The target is a FadR/GntR family transcriptional regulator from Sutterella wadsworthensis.

Target sequence: VLVQTAYLSNILKVVGPLVTTITPQILLNLFDFRLAIEPYGAAQAAKLATEEEIKTLQEILEVQKTAVENNQMSEEMSFEFHLRLMQASHNEVIATVSLFLSELQRQSRHLTLWNKERREDAYCEHKKVFEAIKNHDSELAFQIMKNHLLEAKEQLPRE

Starting minibinder: SPLEELAERIRSRIANYKQVAEQVKEKAKKAPEEERERLEEAYRRLLSWIAEREEELEVVEEALQ

The predicted pose of the binder on its target:
Amino acid sequence: VLVQTAYLSNILKVVGPLVTTITPQILLNLFDFRLAIEPYGAAQAAKLATEEEIKTLQEILEVQKTAVENNQMSEEMSFEFHLRLMQASHNEVIATVSLFLSELQRQSRHLTLWNKERREDAYCEHKKVFEAIKNHDSELAFQIMKNHLLEAKEQLPRE
Amino acid sequence: SPLEELAERIRSRIANYKQVAEQVKEKAKKAPEEERERLEEAYRRLLSWIAEREEELEVVEEALQ
């Protein structure tokens, strides 16, 4: 509880002031950073994820699938999937930065409203990454995550 | 304030998770046995996430005092 409180307090100090200043360009720059880090994190997760972590990722996917099937917003499940995947890389720096980035993305989701088709595509892309991780195919996990982030970046507003 | 906005987002997240939890529970009741175990685990995971968010909300609300 005390450690969680300290992390939450620090995140609130950073994220709170940024909410009103996040622009489409900042969001594009955020995705460039994610492209540099998350494909590597996915490759590491394919090598290092525990059985419990794989089970957690599968559970997130089931939640996301259900939300998509019922035409409900699934963006929160997408943020959770990426965060837990980066934690499964067992790189503490990646995991910590990903926690911060996850909160920034949640604060800016109004700029990236998804339609039903995009929600379905995102689920399918996450499932492909998950299958590569489950099969311990680190190179495939890298490539699928990279392609997923490139597709997601294409959906962001320009200017 | 930024903290008030965060509290409201946490509440919205809890509400969304609760809605999805009910749907996962109902889907599990109708699922073939092969799928049912995974869906029940997903339901329990959602309940855990809700509890975590409720704890976070309490911390944020205390900070707003």

All structures and binding outcomes here are computed predictions, not laboratory measurements.

## Candidate 1

Q: What happens with L3D+K27L in the binder's first helix and W49L+R53F in its second?

A: Together they are predicted to bind worse. Neither this candidate nor the starting design can be placed reliably on the target, so contacts cannot explain why. The starting design remains the baseline.

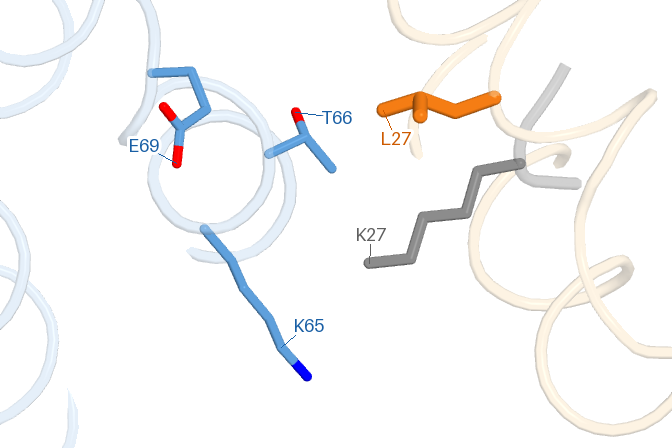
K27L with target Lys65, Thr66 and Glu69, showing the old side chain in gray, the new one in orange and target residues in blue. Only one of the repeated predictions is pictured each time, with dashes for its possible hydrogen bonds; the text counts only contacts that most of the models share.

## Candidate 2

Q: What does K27W do on its own?

A: It is expected to give a weaker binder. A bulky aromatic ring replaces a flexible, positive side chain, but the binding position is still too uncertain to suggest a cause.

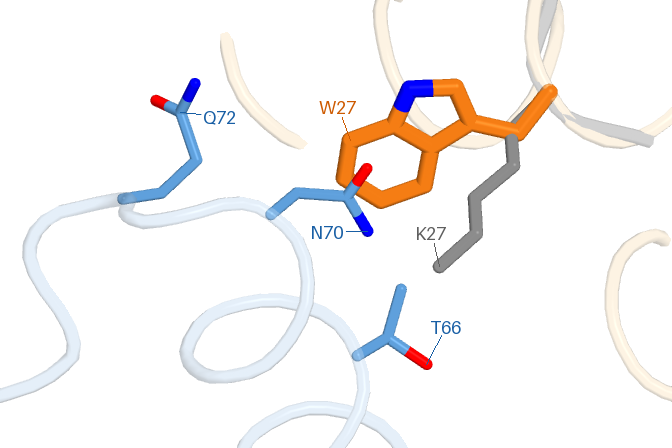
K27W with target Thr66, Asn70 and Gln72, the old binder overlaid on the new pose.

## Candidate 3

Q: How does R45L, in the second helix, fare?

A: It is predicted to bind far better and becomes the baseline. The binder now has a credible pose, with its Leu45 against target Glu59 and Ile60. Leucine probably suits the nonpolar surface of the isoleucine and the glutamate's carbon stem better than a long, charged arginine does.

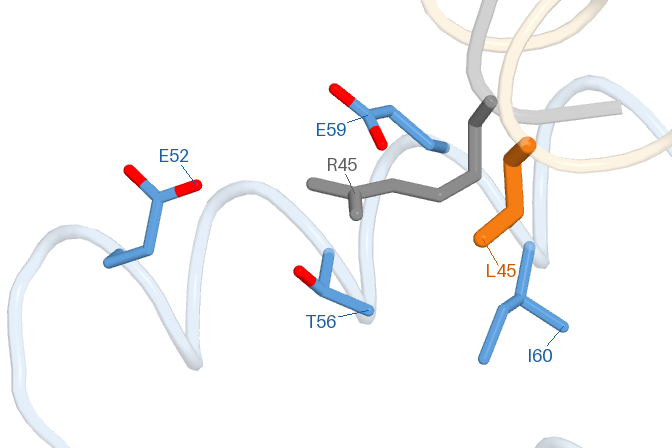
R45L with target Glu52, Thr56, Glu59 and Ile60.

## Candidate 4

Q: What about R13K+L45N, one replacement in each helix?

A: This is expected to be a much weaker binder, and it adopts a different pose. In the baseline, binder Arg13 forms a salt bridge with target Glu76 and lies against target Arg106 despite their shared charge. Lysine only grazes Arg106. Meanwhile, polar asparagine loses the hold that binder Leu45 has on target Glu59 and Ile60. Either loss could be responsible.

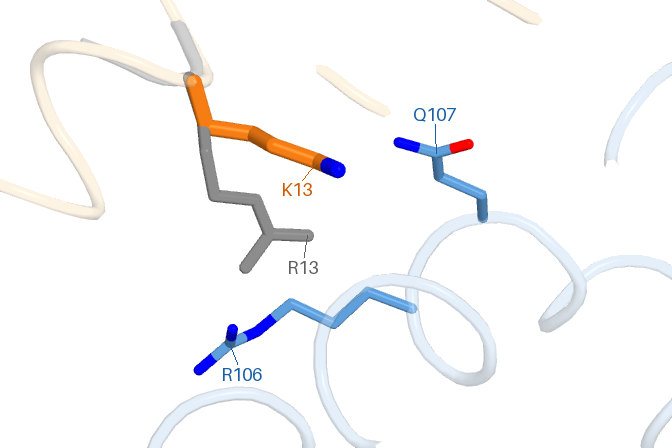
R13K with target Arg106 and Gln107, the old binder overlaid on the new pose.

## Candidate 5

Q: Where does R13E+V20L+L45I+E55N lead?

A: It is predicted to bind far worse. Binder Glu13 puts a negative charge beside target Glu76, turning a salt bridge into a likely repulsion. Binder Val20 nestles against target Ala67, Gln72 and Met77, whereas the larger leucine meets Val63, Thr66 and Ala67. Binder Ile45 keeps target Glu59 but loses Ile60, and Asn55 gives up a faint contact with target Thr5. New hydrogen bonds to target Asn70 and Gln72 apparently cannot compensate.

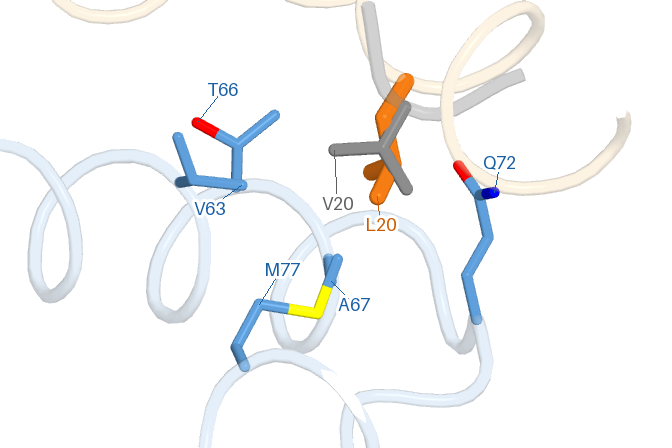
V20L with target Val63, Thr66, Ala67, Gln72 and Met77.

## Candidate 6

Q: What is the effect of K27H?

A: The candidate is expected to be a weaker binder. Binder Lys27 makes a salt bridge with target Glu69, though it also sits near target Lys65. Histidine, shorter and mostly neutral, finds no lasting contact. The pose shifts, and binder Ala42 leaves target Glu59. Reach and positive charge both seem useful here.

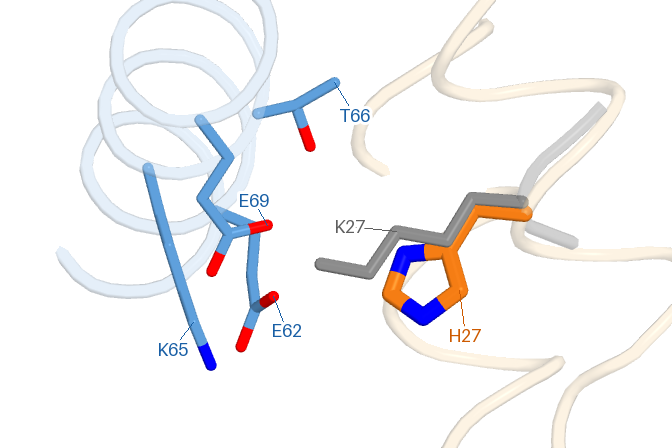
K27H with target Glu62, Lys65, Thr66 and Glu69.

## Candidate 7

Q: How does R53K, in the second helix, compare?

A: It is predicted to bind far worse, despite keeping the charge. Binder Arg53 only brushes target Leu8, while the lysine ends up near positively charged target Arg106. Repulsion may contribute, but the contacts do not fully explain so large a drop.

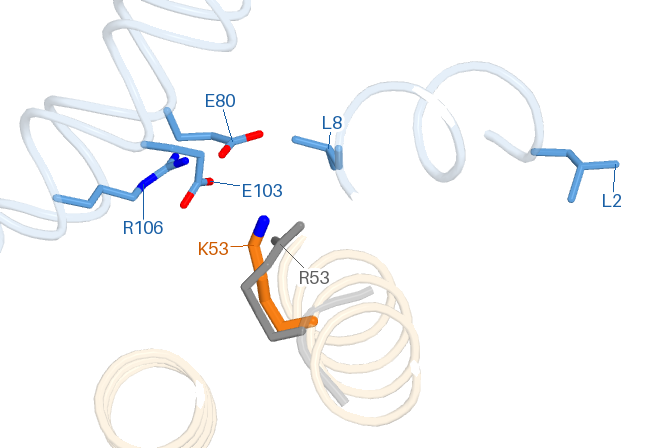
R53K with target Leu8, Glu80, Glu103 and Arg106.

## Candidate 8

Q: What comes of P2F+R13D, both in the first helix?

A: A much weaker binder is expected, and it can no longer be placed with confidence. In the baseline, binder Pro2 merely skims target Gly16, while Arg13 pairs with target Glu76. Aspartate would plausibly repel that glutamate, although its effect cannot be separated from the phenylalanine's.

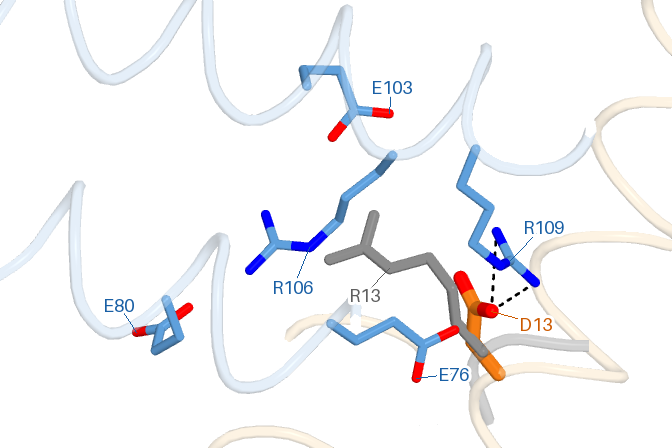
R13D with target Glu76, Glu80, Glu103 and Arg106.

## Candidate 9

Q: What happens with P2E+E41N?

A: The pair is predicted to bind better and joins R45L in the baseline. Binder Glu41, in the second helix, forms a salt bridge with target Lys55 but also presses against negatively charged target Glu59. Neutral asparagine gives up the bridge and keeps the packing, probably easing repulsion. Binder Glu2 only grazes target Gly16 and Thr20.

Elsewhere, binder Lys27 gains a salt bridge to target Glu62 and binder Ala42 settles against the same residue, while binder Glu56 leaves target Leu12. Neither replacement can be credited alone.

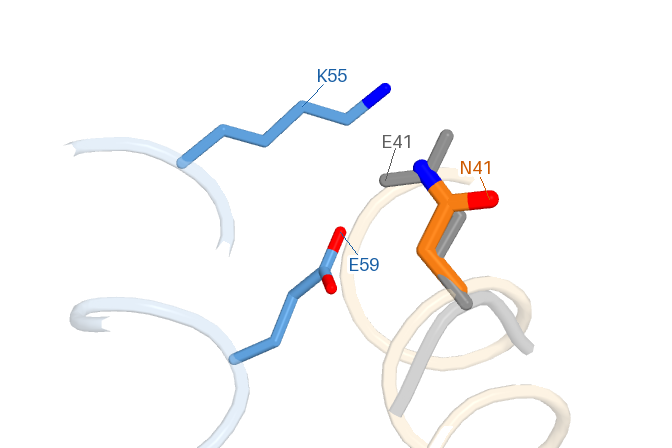
E41N with target Lys55 and Glu59.

## Candidate 10

Q: What does L39F do in the second helix?

A: It is expected to make a weaker binder. Both side chains rest against target Glu62, and the candidate even adds contacts, from binder Asn16 to target Met73 and from binder Lys27 to target Thr66. The contacts do not explain this result.

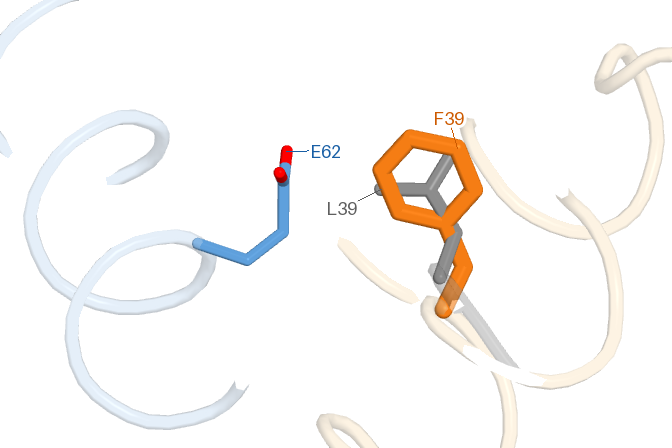
L39F with target Glu62.

## Candidate 11

Q: And L46Q, further along that helix?

A: This candidate is predicted to bind far worse. Binder Leu46 makes a hydrophobic contact with target Val63, whereas glutamine only brushes Val63 and Met77. A polar amide is probably a poor match for this greasy patch, and new hydrogen bonds elsewhere, to target Glu59, Thr66 and Glu76, do not make up the difference.

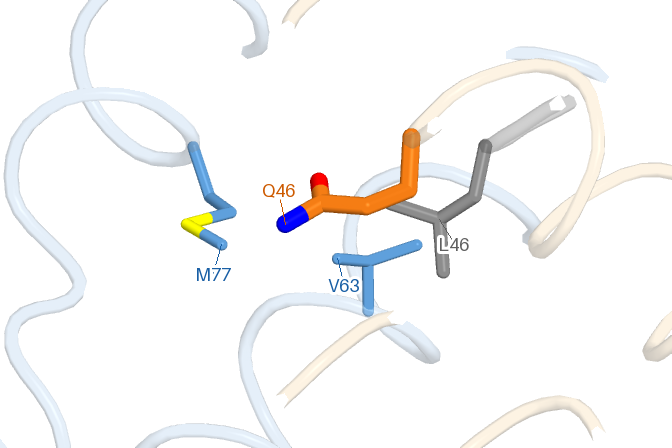
L46Q with target Val63 and Met77.

## Candidate 12

Q: How does N16H+Q19I+V59E+A63L fare?

A: It is expected to be a stronger binder, and all four replacements enter the baseline. In the first helix, binder His16 keeps asparagine's hydrogen bond to the backbone of target Met73 and adds packing against that residue. Neighboring Tyr17 gains a hydrogen bond to target Glu76. Binder Ile19, like the glutamine before it, hardly reaches target Gln72, and binder positions 59 and 63 make no consistent contact before or after. The changes around His16 are a plausible explanation, though no replacement is tested alone.

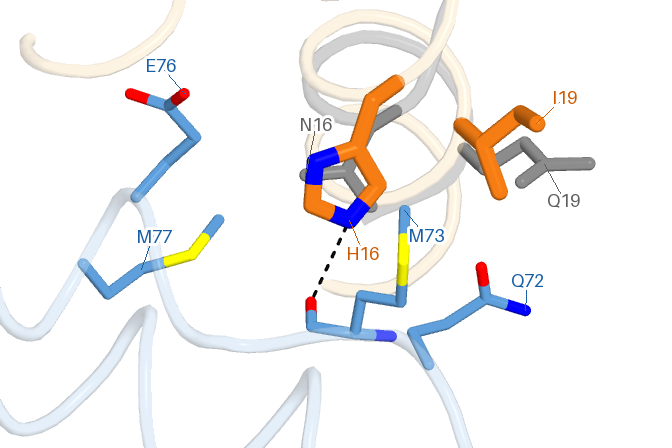
N16H+Q19I with target Gln72, Met73, Glu76 and Met77.

## Candidate 13

Q: What follows from K27S?

A: The design is predicted to bind worse. Binder Lys27 now forms salt bridges with target Glu62 and Glu69, and little serine manages only a light touch on target Thr66. As with histidine, the likely cost is losing a long, positive side chain that can reach the acidic surface.

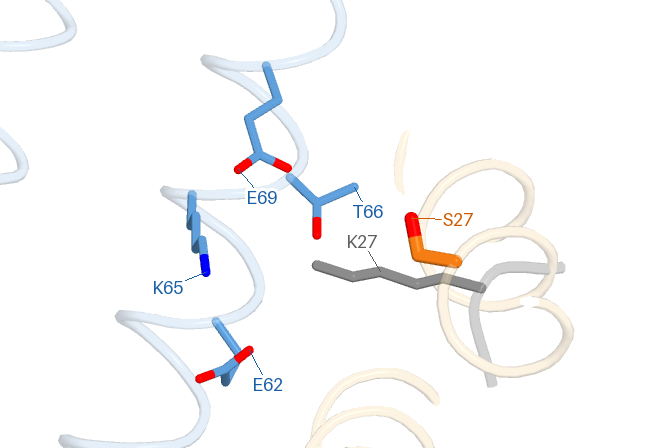
K27S with target Glu62, Lys65, Thr66 and Glu69.

## Candidate 14

Q: What does the charge reversal E55K do?

A: It is predicted to bind about as well, so the baseline stays. Binder Glu55, in the second helix, has no stable partner on the target, and lysine just skims target Thr5. The position seems too peripheral for its charge to matter much.

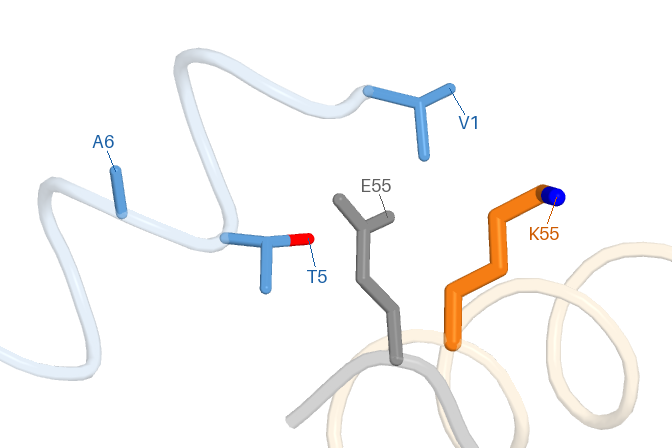
E55K with target Val1, Thr5 and Ala6.

## Candidate 15

Q: What about E56M+E59Y, late in the second helix?

A: This is expected to be a far weaker binder. The original glutamates have little or no contact with the target. Binder Met56 now lies against target Leu99 and Phe100, while binder Tyr59 meets Phe100 and hydrogen-bonds to the backbone of target Thr5.

But the pose shifts. Binder Arg13 loses its packing against target Glu76 and pairs with target Glu103, and binder His16 loses target Met73. The new hydrophobic contacts may draw the binder out of a better arrangement.

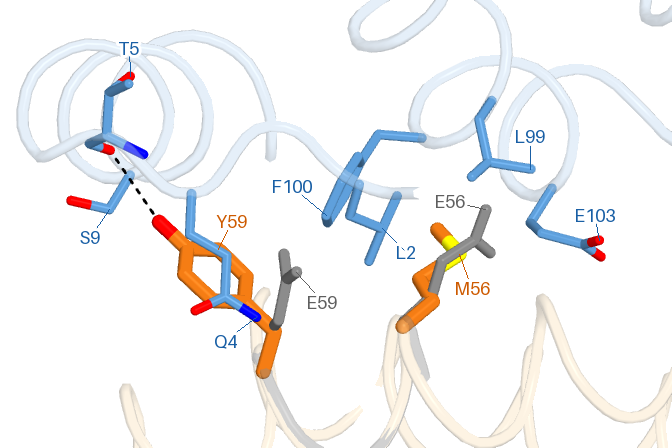
E56M+E59Y with target Thr5, Leu99, Phe100 and Glu103, the old binder overlaid on the new pose.

## Candidate 16

Q: How does E55R+L63E compare?

A: Predicted binding is essentially unchanged, and neither replacement is kept. Both positions start without a lasting contact. Binder Arg55 grazes target Thr5, and binder Glu63, near the chain's end, forms a salt bridge with target Lys13. Such an outlying bridge may add little because water competes for the charges.

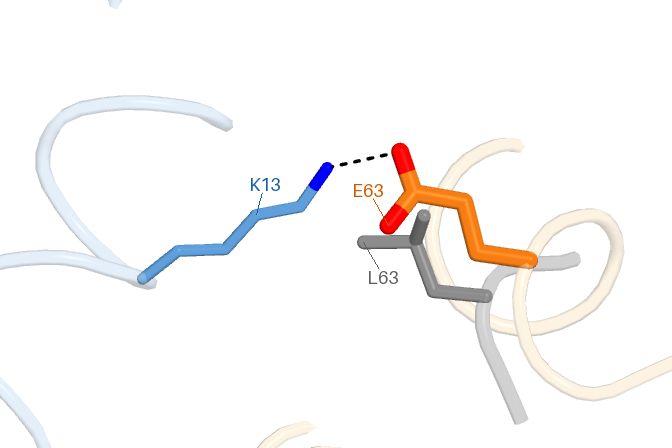
L63E with target Lys13.

## Candidate 17

Q: What happens with R13K+W49F?

A: The candidate is predicted to bind far worse. Binder Lys13 still touches target Glu76 but lacks arginine's salt bridge, and it stays near positive target Arg106. Binder Phe49 keeps tryptophan's contacts with target Ile60 and Glu80 and adds Met77 and Arg84. However, binder Tyr17 loses its hydrogen bond to target Glu76, and binder Val20 loses target Met77. A looser hold around Glu76 is a plausible cause, but either replacement could contribute.

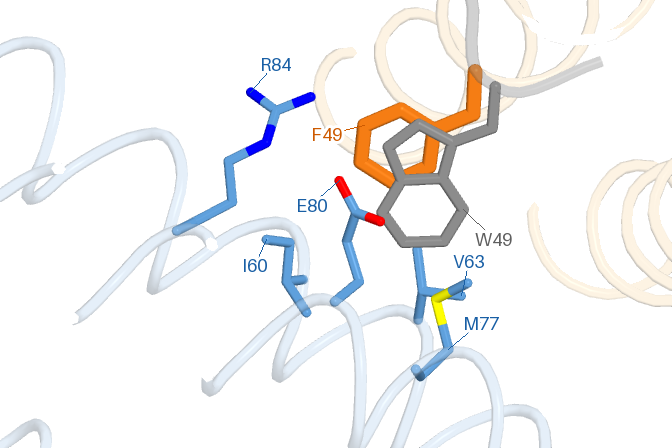
W49F with target Ile60, Met77, Glu80 and Arg84.

## What this target wants

The best design is candidate 12, which carries P2E+N16H+Q19I+E41N+R45L+V59E+A63L. It has a confidently modelled interface and is expected to be a far stronger binder than the starting design.

Final sequence: SELEELAERIRSRIAHYKIVAEQVKEKAKKAPEEERERLENAYRLLLSWIAEREEELEEVEELLQ

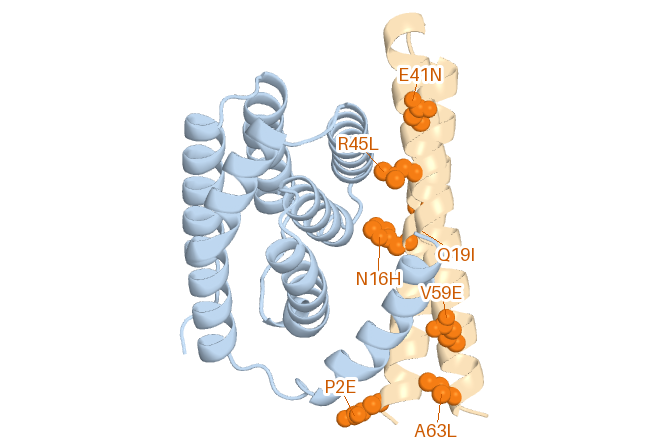
The whole final complex, with the target in pale blue, the binder in pale orange and side chains that differ from the start as orange spheres.

The predictions favor a hydrophobic face on the binder's second helix: Leu45 against target Glu59 and Ile60, Leu46 against target Val63, and Trp49 against target Ile60 and Glu80. The leucines have the clearest support, since a single replacement at either position has a large effect. Nearby, the favored binder keeps Leu39 over phenylalanine and Arg53 over lysine, and it places neutral Asn41 beside target Glu59.

On the first helix, the predictions favor long, positive side chains facing acidic residues: Lys27 for target Glu62 and Glu69, and Arg13 for target Glu76. Every candidate lacking Arg13 is predicted to bind far worse, though each carries other replacements too. Between these positions, binder His16 and Tyr17 supply hydrogen-bonding rings for target Met73 and Glu76, and compact Val20 fits against target Ala67, Gln72 and Met77.

The predictions argue against polar or charged residues at binder positions 45 and 46, against giving up Lys27, and against acidic residues at position 13. Even swapping arginine for lysine deserves caution. Extra contacts toward the end of the second helix bring no predicted gain here, and large hydrophobic side chains at binder positions 56 and 59 risk pulling the main interface out of place.